# A nanobody against a putative phage abortive infection protein

A phenylalanine on one of the target's helices sat amid a cluster of side chains from the starting nanobody, with aliphatic and aromatic helical surface stretching away beside it. The target was a putative phage abortive infection protein from Enterobacteriaceae, possibly a single domain of it. Every structure and outcome here came from computation, with no binding experiment behind it.

Target sequence: QNLSHYYRFLFNTFKFIDEAEVNDADKKRYANILRAQISNYELLMLFYNCLSEDGRKFQYYFEKYEVLDNLPVIKMAYKNHVLLVNKKCWGDNKQALELINCE

Starting nanobody: QVQLVESGGGLVQAGGSLRLSCAASGFISDLAIFYWYRQAPGKEREWVAAILLALGLVRYADSVKGRFTISRDNAKNTVYLQMNSLKPEDTAVYYCNVRQIAGPFRFGDYWGQGTQVTVSA

Folding the sequences together gives this model.
């Protein structure tokens, strides 16, 4: 499988939802449905993809829709990497917020 | 594993209407996006319309807004393109395409064989 097509499809699906002519509450609900289809390993790879120049545009959707809410931070190679993206991306992810808030 | 069959093309006079169908077989994800594309002879294939299947969210190319409508049946196995106020420049082979997440890290991109639409002056 070509991972660039996979990430591009995920990006375009978030974009499709974000640009829909529906209210913001419905956009959040649809984004949560999409987020629920992303496995832990996919989400981990997506996190590192968004740090690249090509994947940086994903960060807008990460912040707006709190995409990393369910990322299992214990599975990250370096847990301090949670600091590399905006706090909003993490939603209510307690593992990430504990690291961010302890500094 | 996914097969798409388009139907409903034909010859029609300018100002007329046609409804294209795209029948899908095989596994279609709830978050699949169906697309209609078209390709005129000697031209690049161009995007026409899209629908995010489970949510019913639709988008259109500027050239067809207000004239074309993409929709789905209640069973989620067929997508339609209603084409009204047809113009000679709408003449093309119309293709159905579905793109979806086919599993962890797996992307699926499937095309039909196309259906000819010819709009005479």
């Amino acid at each position: 499988q070509n991972l660039s097509h996979y990430y591009r499809f995920l990006f375009n699906t978030f974009k499709f939802i974000d640009e829909a002519e529906v209210n913001d509450a419905d956009k959040k609900r649809y984004a949560n449905i999409l987020r629920a289809q992303i496995s832990n390993y996919e989400l981990l790879m997506l996190f590192y993809n968004c740090l690249s120049e090509d994947g940086r545009k994903f960060q807008y959707y990460f912040e707006k829709y709190e995409v990393l809410d369910n990322l299992p931070v214990i599975k990250m190679a370096y847990k301090n990497h949670v600091l590399l993206v905006n706090k909003k991306c993490w939603g209510d992810n307690k593992q990430a917020l504990e690291l961010i808030n302890c500094e | 594993q996914v097969q798409l069959v388009e139907s409903g093309g034909g010859l029609v006079q300018a100002g007329g209407s046609l409804r294209l169908s795209c029948a899908a077989s095989g596994f279609i994800s709830d978050l699949a996006i169906f697309y209609w594309y078209r390709q005129a002879p000697g031209k690049e294939r161009e995007w026409v319309a899209a629908i995010l299947l489970a949510l019913g969210l639709v988008r259109y190319a500027d050239s067809v807004k207000g004239r074309f409508t993409i929709s789905r049946d209640n069973a989620k196995n067929t997508v339609y393109l209603q084409m009204n106020s047809l113009k000679p420049e709408d003449t093309a082979v119309y293709y159905c395409n579905v793109r979806q997440i086919a599993g962890p890290f797996r992307f699926g991109d499937y095309w039909g064989q196309g259906t000819q639409v010819t709009v005479s002056a």

Numbering runs sequentially along each chain, without an antibody scheme. That phenylalanine, the target's Phe16, met the binder's Ile33, Ala50, Leu52, Leu57 and Arg59. CDR2 extended toward the target's Tyr30, while CDR3 covered its Tyr6 and Phe9. Each trial altered the binder and was compared with the template, the best design up to that point.

## CDR3 and the target's N-terminal region

With R106E, the complex was predicted to form about as readily as before. Arg106 in CDR3 had rested against the target's Gln1, whereas glutamate only grazed Gln1 and Tyr6. Tolerance of a charge reversal suggested that this position contributed little, and the template was unchanged.

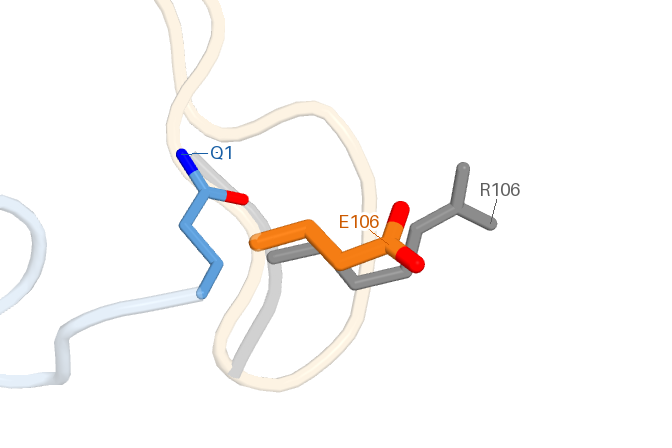
R106E beside the target's Gln1, with the old side chain gray, the new one orange and target residues blue. In every panel, a dashed line is a polar contact in that particular model; the text goes by what most predictions agree on, which may be fewer bonds.

The predicted effect of F105D was weaker binding. Phe105 had lain against the target's Leu3, Tyr41, Glu42 and Met45, with a backbone hydrogen bond to Glu42. The variant could not be placed reliably, but aspartate presumably gave up nonpolar contact while bringing negative charge close to Glu42.

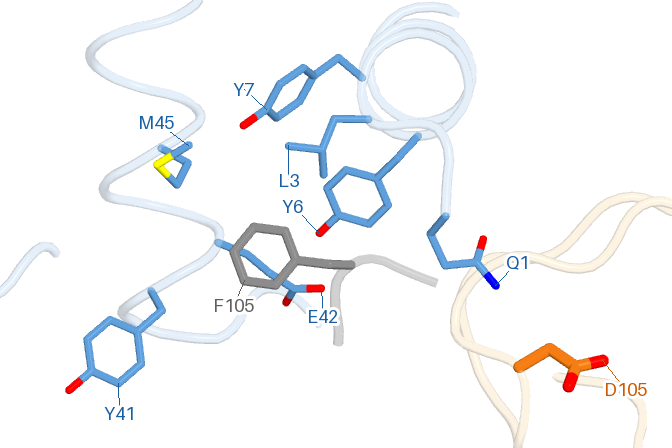
F105D laid onto the earlier pose, near the target's Leu3, Tyr41, Glu42 and Met45.

Introducing L52R, I101L and F107N together lowered the predicted affinity sharply. In the template, Leu52 touched the target's Thr13 and Phe16, Ile101 its Tyr6 and Phe9, and Phe107 its His5, Tyr6 and Phe9. No dependable pose emerged. A charge beside Phe16 and the loss of a ring at 107 were both plausible costs, though their effects could not be separated.

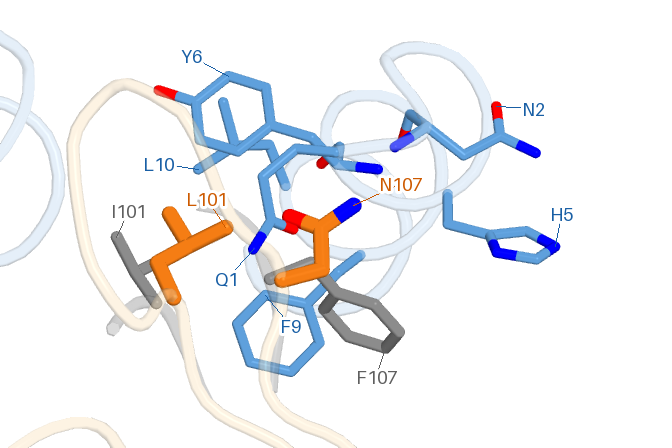
I101L and F107N laid onto the earlier pose, near the target's His5, Tyr6 and Phe9.

For R59K, I101T and F107Y together, the computed result was tighter binding, and this design became the template. Lys59 preserved arginine's contact with the target's Phe16 and its salt bridge to Glu19, and the smaller Thr101 still reached Tyr6 and Phe9. Tyr107 kept the old ring's partners and added a backbone hydrogen bond to Gln1, while the binder's Leu31 gained contact with Phe9. All three substitutions retained the existing contacts, and none could be credited alone.

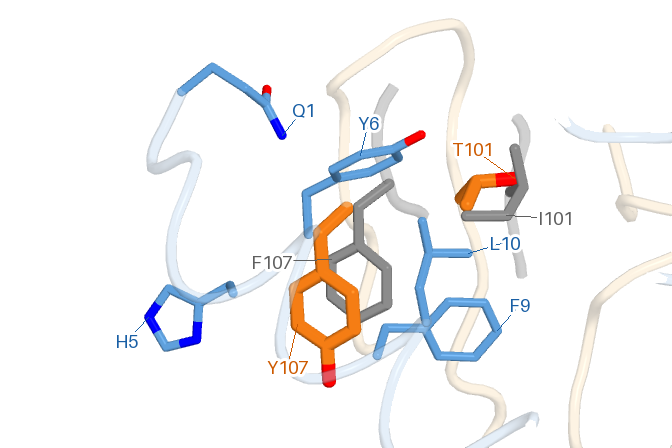
F107Y and I101T with the target's Gln1, His5, Tyr6, Phe9 and Leu10.

P104Y essentially left modelled binding as it was and was not kept. Proline had just brushed the target's Glu42, and the tyrosine variant made a backbone hydrogen bond there. The binder's Leu52 also gained contact with Thr13 and Ile17, but its Tyr107 lost Tyr6 and the bond to Gln1, so the changes may have cancelled.

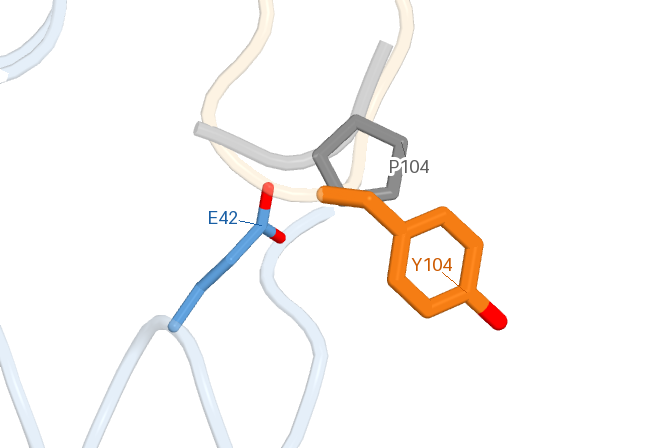
P104Y next to the target's Glu42.

## CDR2 and the aromatic surfaces

Carrying L55V, the modelled complex appeared more stable, and it became the template. Leu55 had touched the target's Ile17, Tyr30 and Ile33; valine kept the latter two, and the binder's Leu52 took up Ile17. The shorter side chain may have let CDR2 settle more comfortably. Leu31's contact with Phe9 and Tyr107's bond to Gln1 both disappeared, so neither seemed essential.

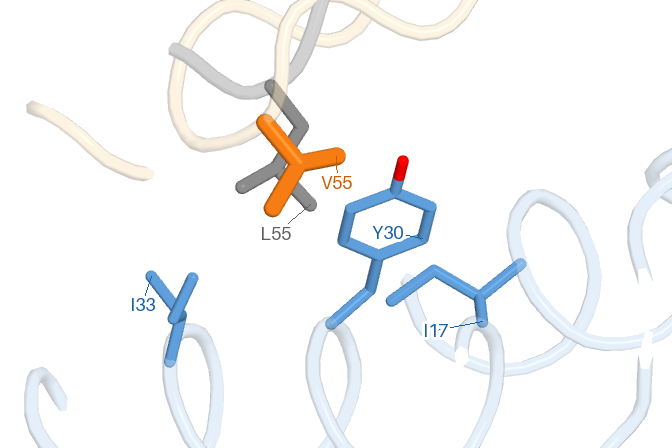
L55V among the target's Ile17, Tyr30 and Ile33.

With A54Y, V55W and L57F, the complex was expected to form far less readily. Ala54 had skimmed the target's Ile33 and Leu34, but tyrosine found no consistent partner. Trp55 kept valine's contacts with Tyr30 and Ile33. Phe57 retained Phe16, Ala20 and Tyr30 but traded Ile17 for Val22, and the binder's Leu52 also lost Ile17. Together, the large rings probably held the loop away from this part of the helix.

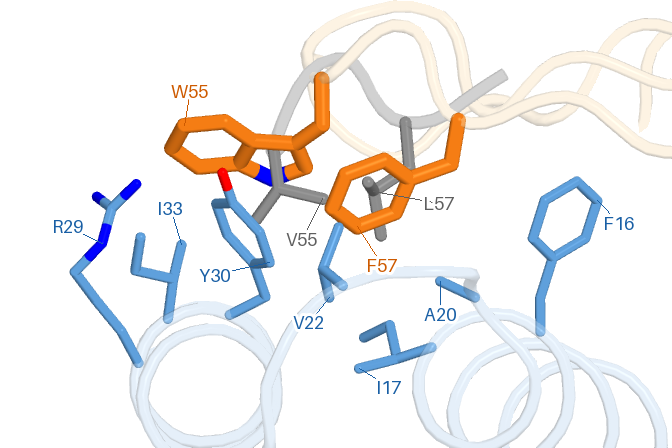
L57F and V55W near the target's Phe16, Ile17, Val22, Tyr30 and Ile33.

The predicted effect of Y107W was weaker binding. Tryptophan kept tyrosine's contacts with the target's His5, Tyr6 and Phe9, and both the backbone bond to Gln1 and Leu31's contact with Phe9 returned. However, the binder's Ile33 lost the target's Phe9 and Thr13. The larger ring may have shifted the binder at the expense of this central packing.

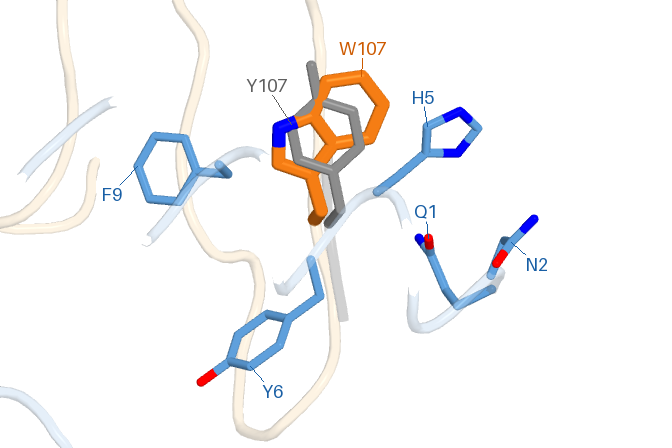
Y107W against the target's Gln1, His5, Tyr6 and Phe9.

Introducing L52Y, A54Y and Y107L greatly reduced the computed affinity. Leu52 had sat against the target's Phe16 and Ile17, Ala54 at the edge of its Ile33 and Leu34, and Tyr107 over its His5, Tyr6 and Phe9. With no reliable pose, crowding in CDR2 and the missing CDR3 ring both remained possible explanations.

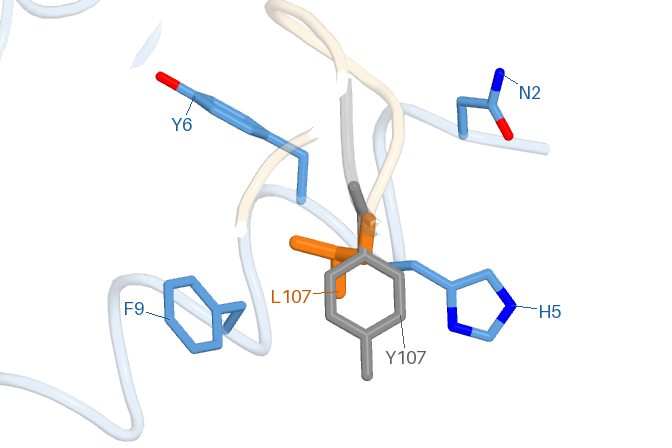
Y107L laid onto the earlier pose, near the target's His5, Tyr6 and Phe9.

K59L was computed to bind more weakly. Like lysine, leucine touched the target's Phe16, but it could not form the salt bridge to Glu19. The binder's Leu31 regained Phe9, which apparently did not compensate. Position 59 seemed to need a positive tip as well as a nonpolar stem.

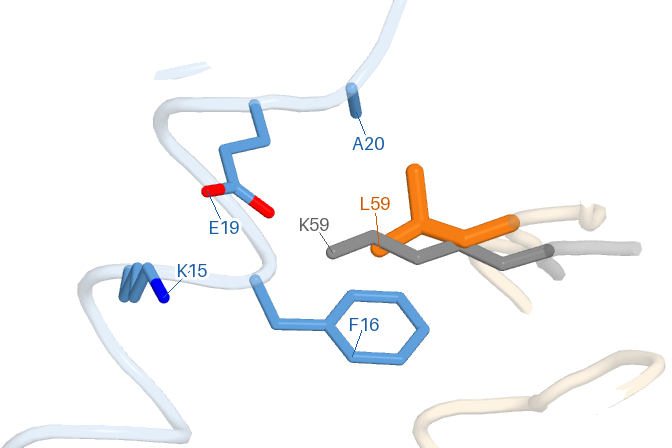
K59L beside the target's Phe16 and Glu19.

## CDR1 and the tip of CDR3

D30P made no real difference to predicted binding, and the template stood. Aspartate and proline at this CDR1 position both touched the target's Gln37, suggesting that the contact did not depend on charge.

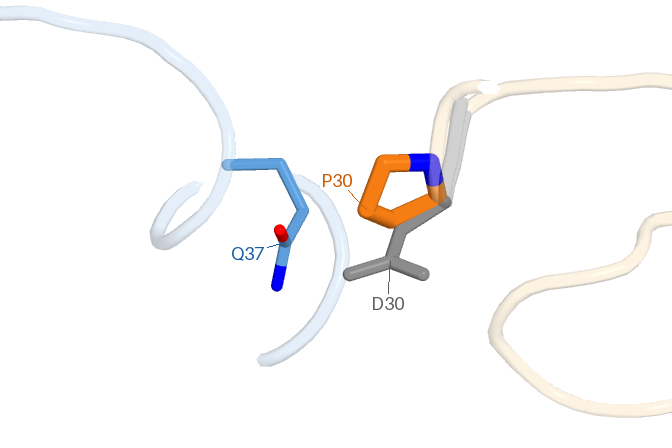
D30P next to the target's Gln37.

Carrying P104T, the modelled complex appeared as stable as the template. Pro104 by now lay against the target's Glu42, and threonine did likewise. Taken with the tyrosine result, this marked a permissive position, and proline stayed.

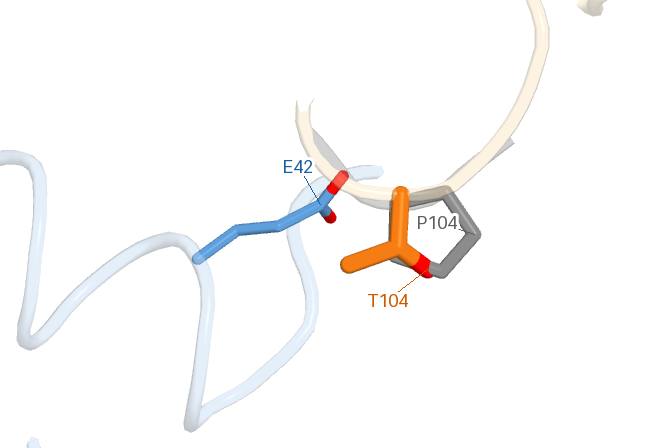
P104T next to the target's Glu42.

With L31M, the complex was predicted to form just as readily. Methionine reproduced leucine's contacts with the target's Leu34 and Gln37. One flexible nonpolar side chain seemed to serve as well as another, and leucine was retained.

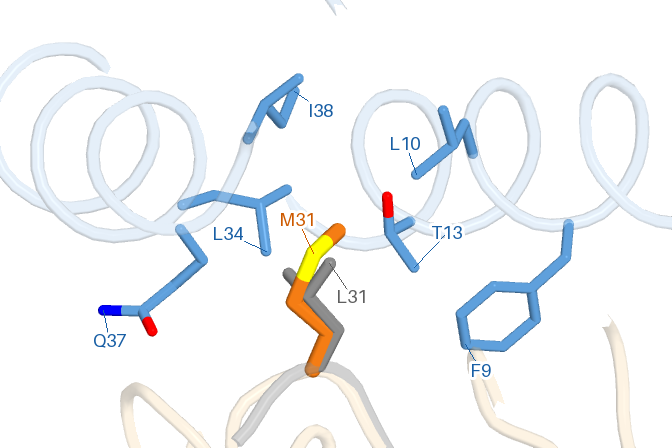
L31M near the target's Leu34 and Gln37.

## CDR2 across the central helices

The predicted effect of A54L was stronger binding, and it joined the template. Where alanine had hardly reached the target's Ile33 and Leu34, leucine engaged both and extended to Gln37. It probably filled spare room against this largely aliphatic surface. That seemed to outweigh the binder's Ile33 losing Thr13 and its Tyr107 losing Tyr6.

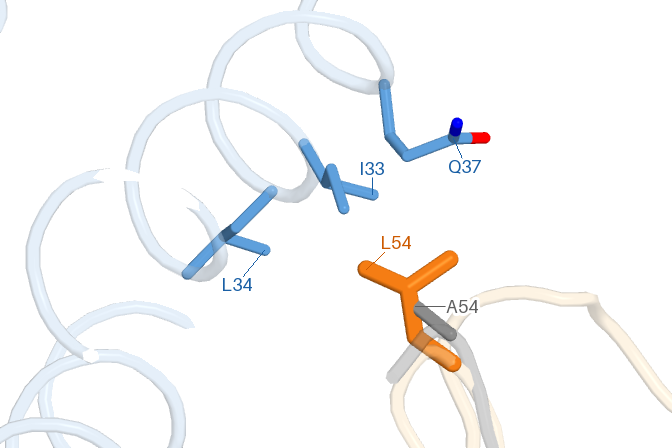
A54L against the target's Ile33, Leu34 and Gln37.

Introducing L52K lowered the predicted affinity drastically. Leu52 had nestled among the target's Thr13, Phe16 and Ile17, and the lysine variant yielded no trustworthy pose. This single substitution showed how sensitive the position was, probably because a charge would be buried there without a partner.

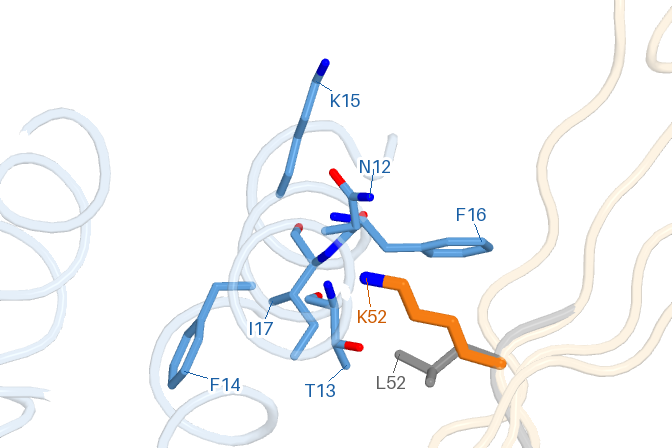
L52K laid onto the earlier pose, near the target's Thr13, Phe16 and Ile17.

For L52V, G103S and Y107W together, the computed result was much weaker binding. Val52 kept the target's Phe16 but lost Thr13 and Ile17, while Ser103, like glycine, only grazed Tyr6 and Glu42. Trp107 held His5 but lost Phe9. The binder's Phe105 gained Gln1, and its Ile33 lost Phe16. Tryptophan had already been unfavorable alone, and the shorter valine may have added to the cost.

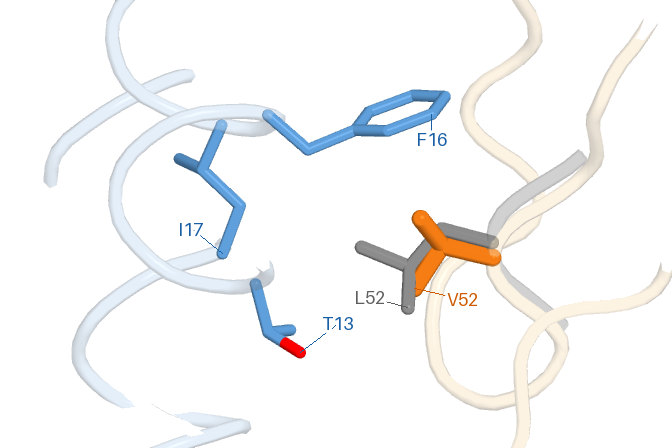
L52V with the target's Thr13, Phe16 and Ile17.

K59R left modelled binding essentially where it was, so lysine stayed. Arginine kept the contact with the target's Phe16 and the salt bridge to Glu19, and lay more closely along Glu19; the binder's Ile33 regained Thr13. Either basic residue seemed adequate, hinting that the earlier triple substitution owed its gain to position 101, 107 or both.

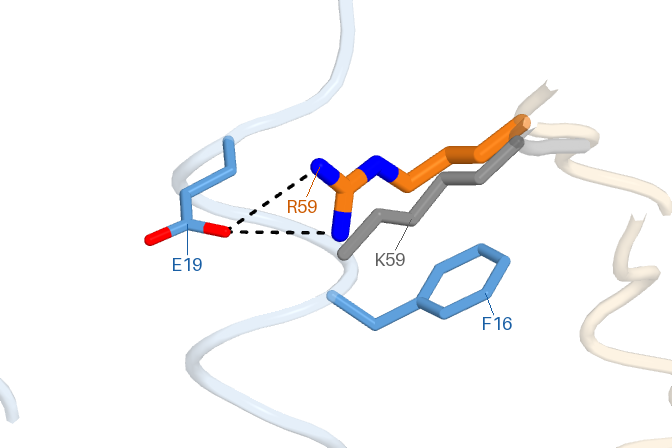
K59R beside the target's Phe16 and Glu19.

## The interface as a whole

The best design carried A54L, L55V, R59K, I101T and F107Y. It was predicted to bind far better than the starting nanobody, with a confidently modelled interface.

Final nanobody: QVQLVESGGGLVQAGGSLRLSCAASGFISDLAIFYWYRQAPGKEREWVAAILLLVGLVKYADSVKGRFTISRDNAKNTVYLQMNSLKPEDTAVYYCNVRQTAGPFRYGDYWGQGTQVTVSA

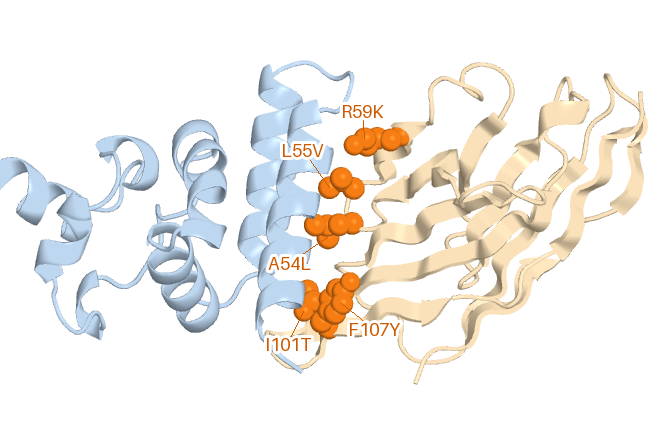
The final complex, with the target pale blue, the binder pale orange and side chains that differ from the start as orange spheres.

The predictions favored a closely fitted aliphatic CDR2. Leucine at binder position 52 suited the target's Thr13, Phe16 and Ile17, with the binder's Ile33, Ala50 and Leu57 also surrounding Phe16. Leucine at 54 and the smaller valine at 55 covered the target's Tyr30, Ile33 and Leu34 between them. Position 59 called for lysine or arginine to pair with Glu19.

In CDR3, the predictions favored tyrosine at 107 against the target's His5 and Phe9, in combination with threonine at 101 against Tyr6 and Phe9, and retention of phenylalanine at 105 beside Leu3. Binder positions 30, 31, 104 and 106 tolerated the substitutions tried. The things to avoid were a positive charge at 52, aspartate at 105, tryptophan at 107, loss of the charge at 59, and several bulky aromatics together in CDR2.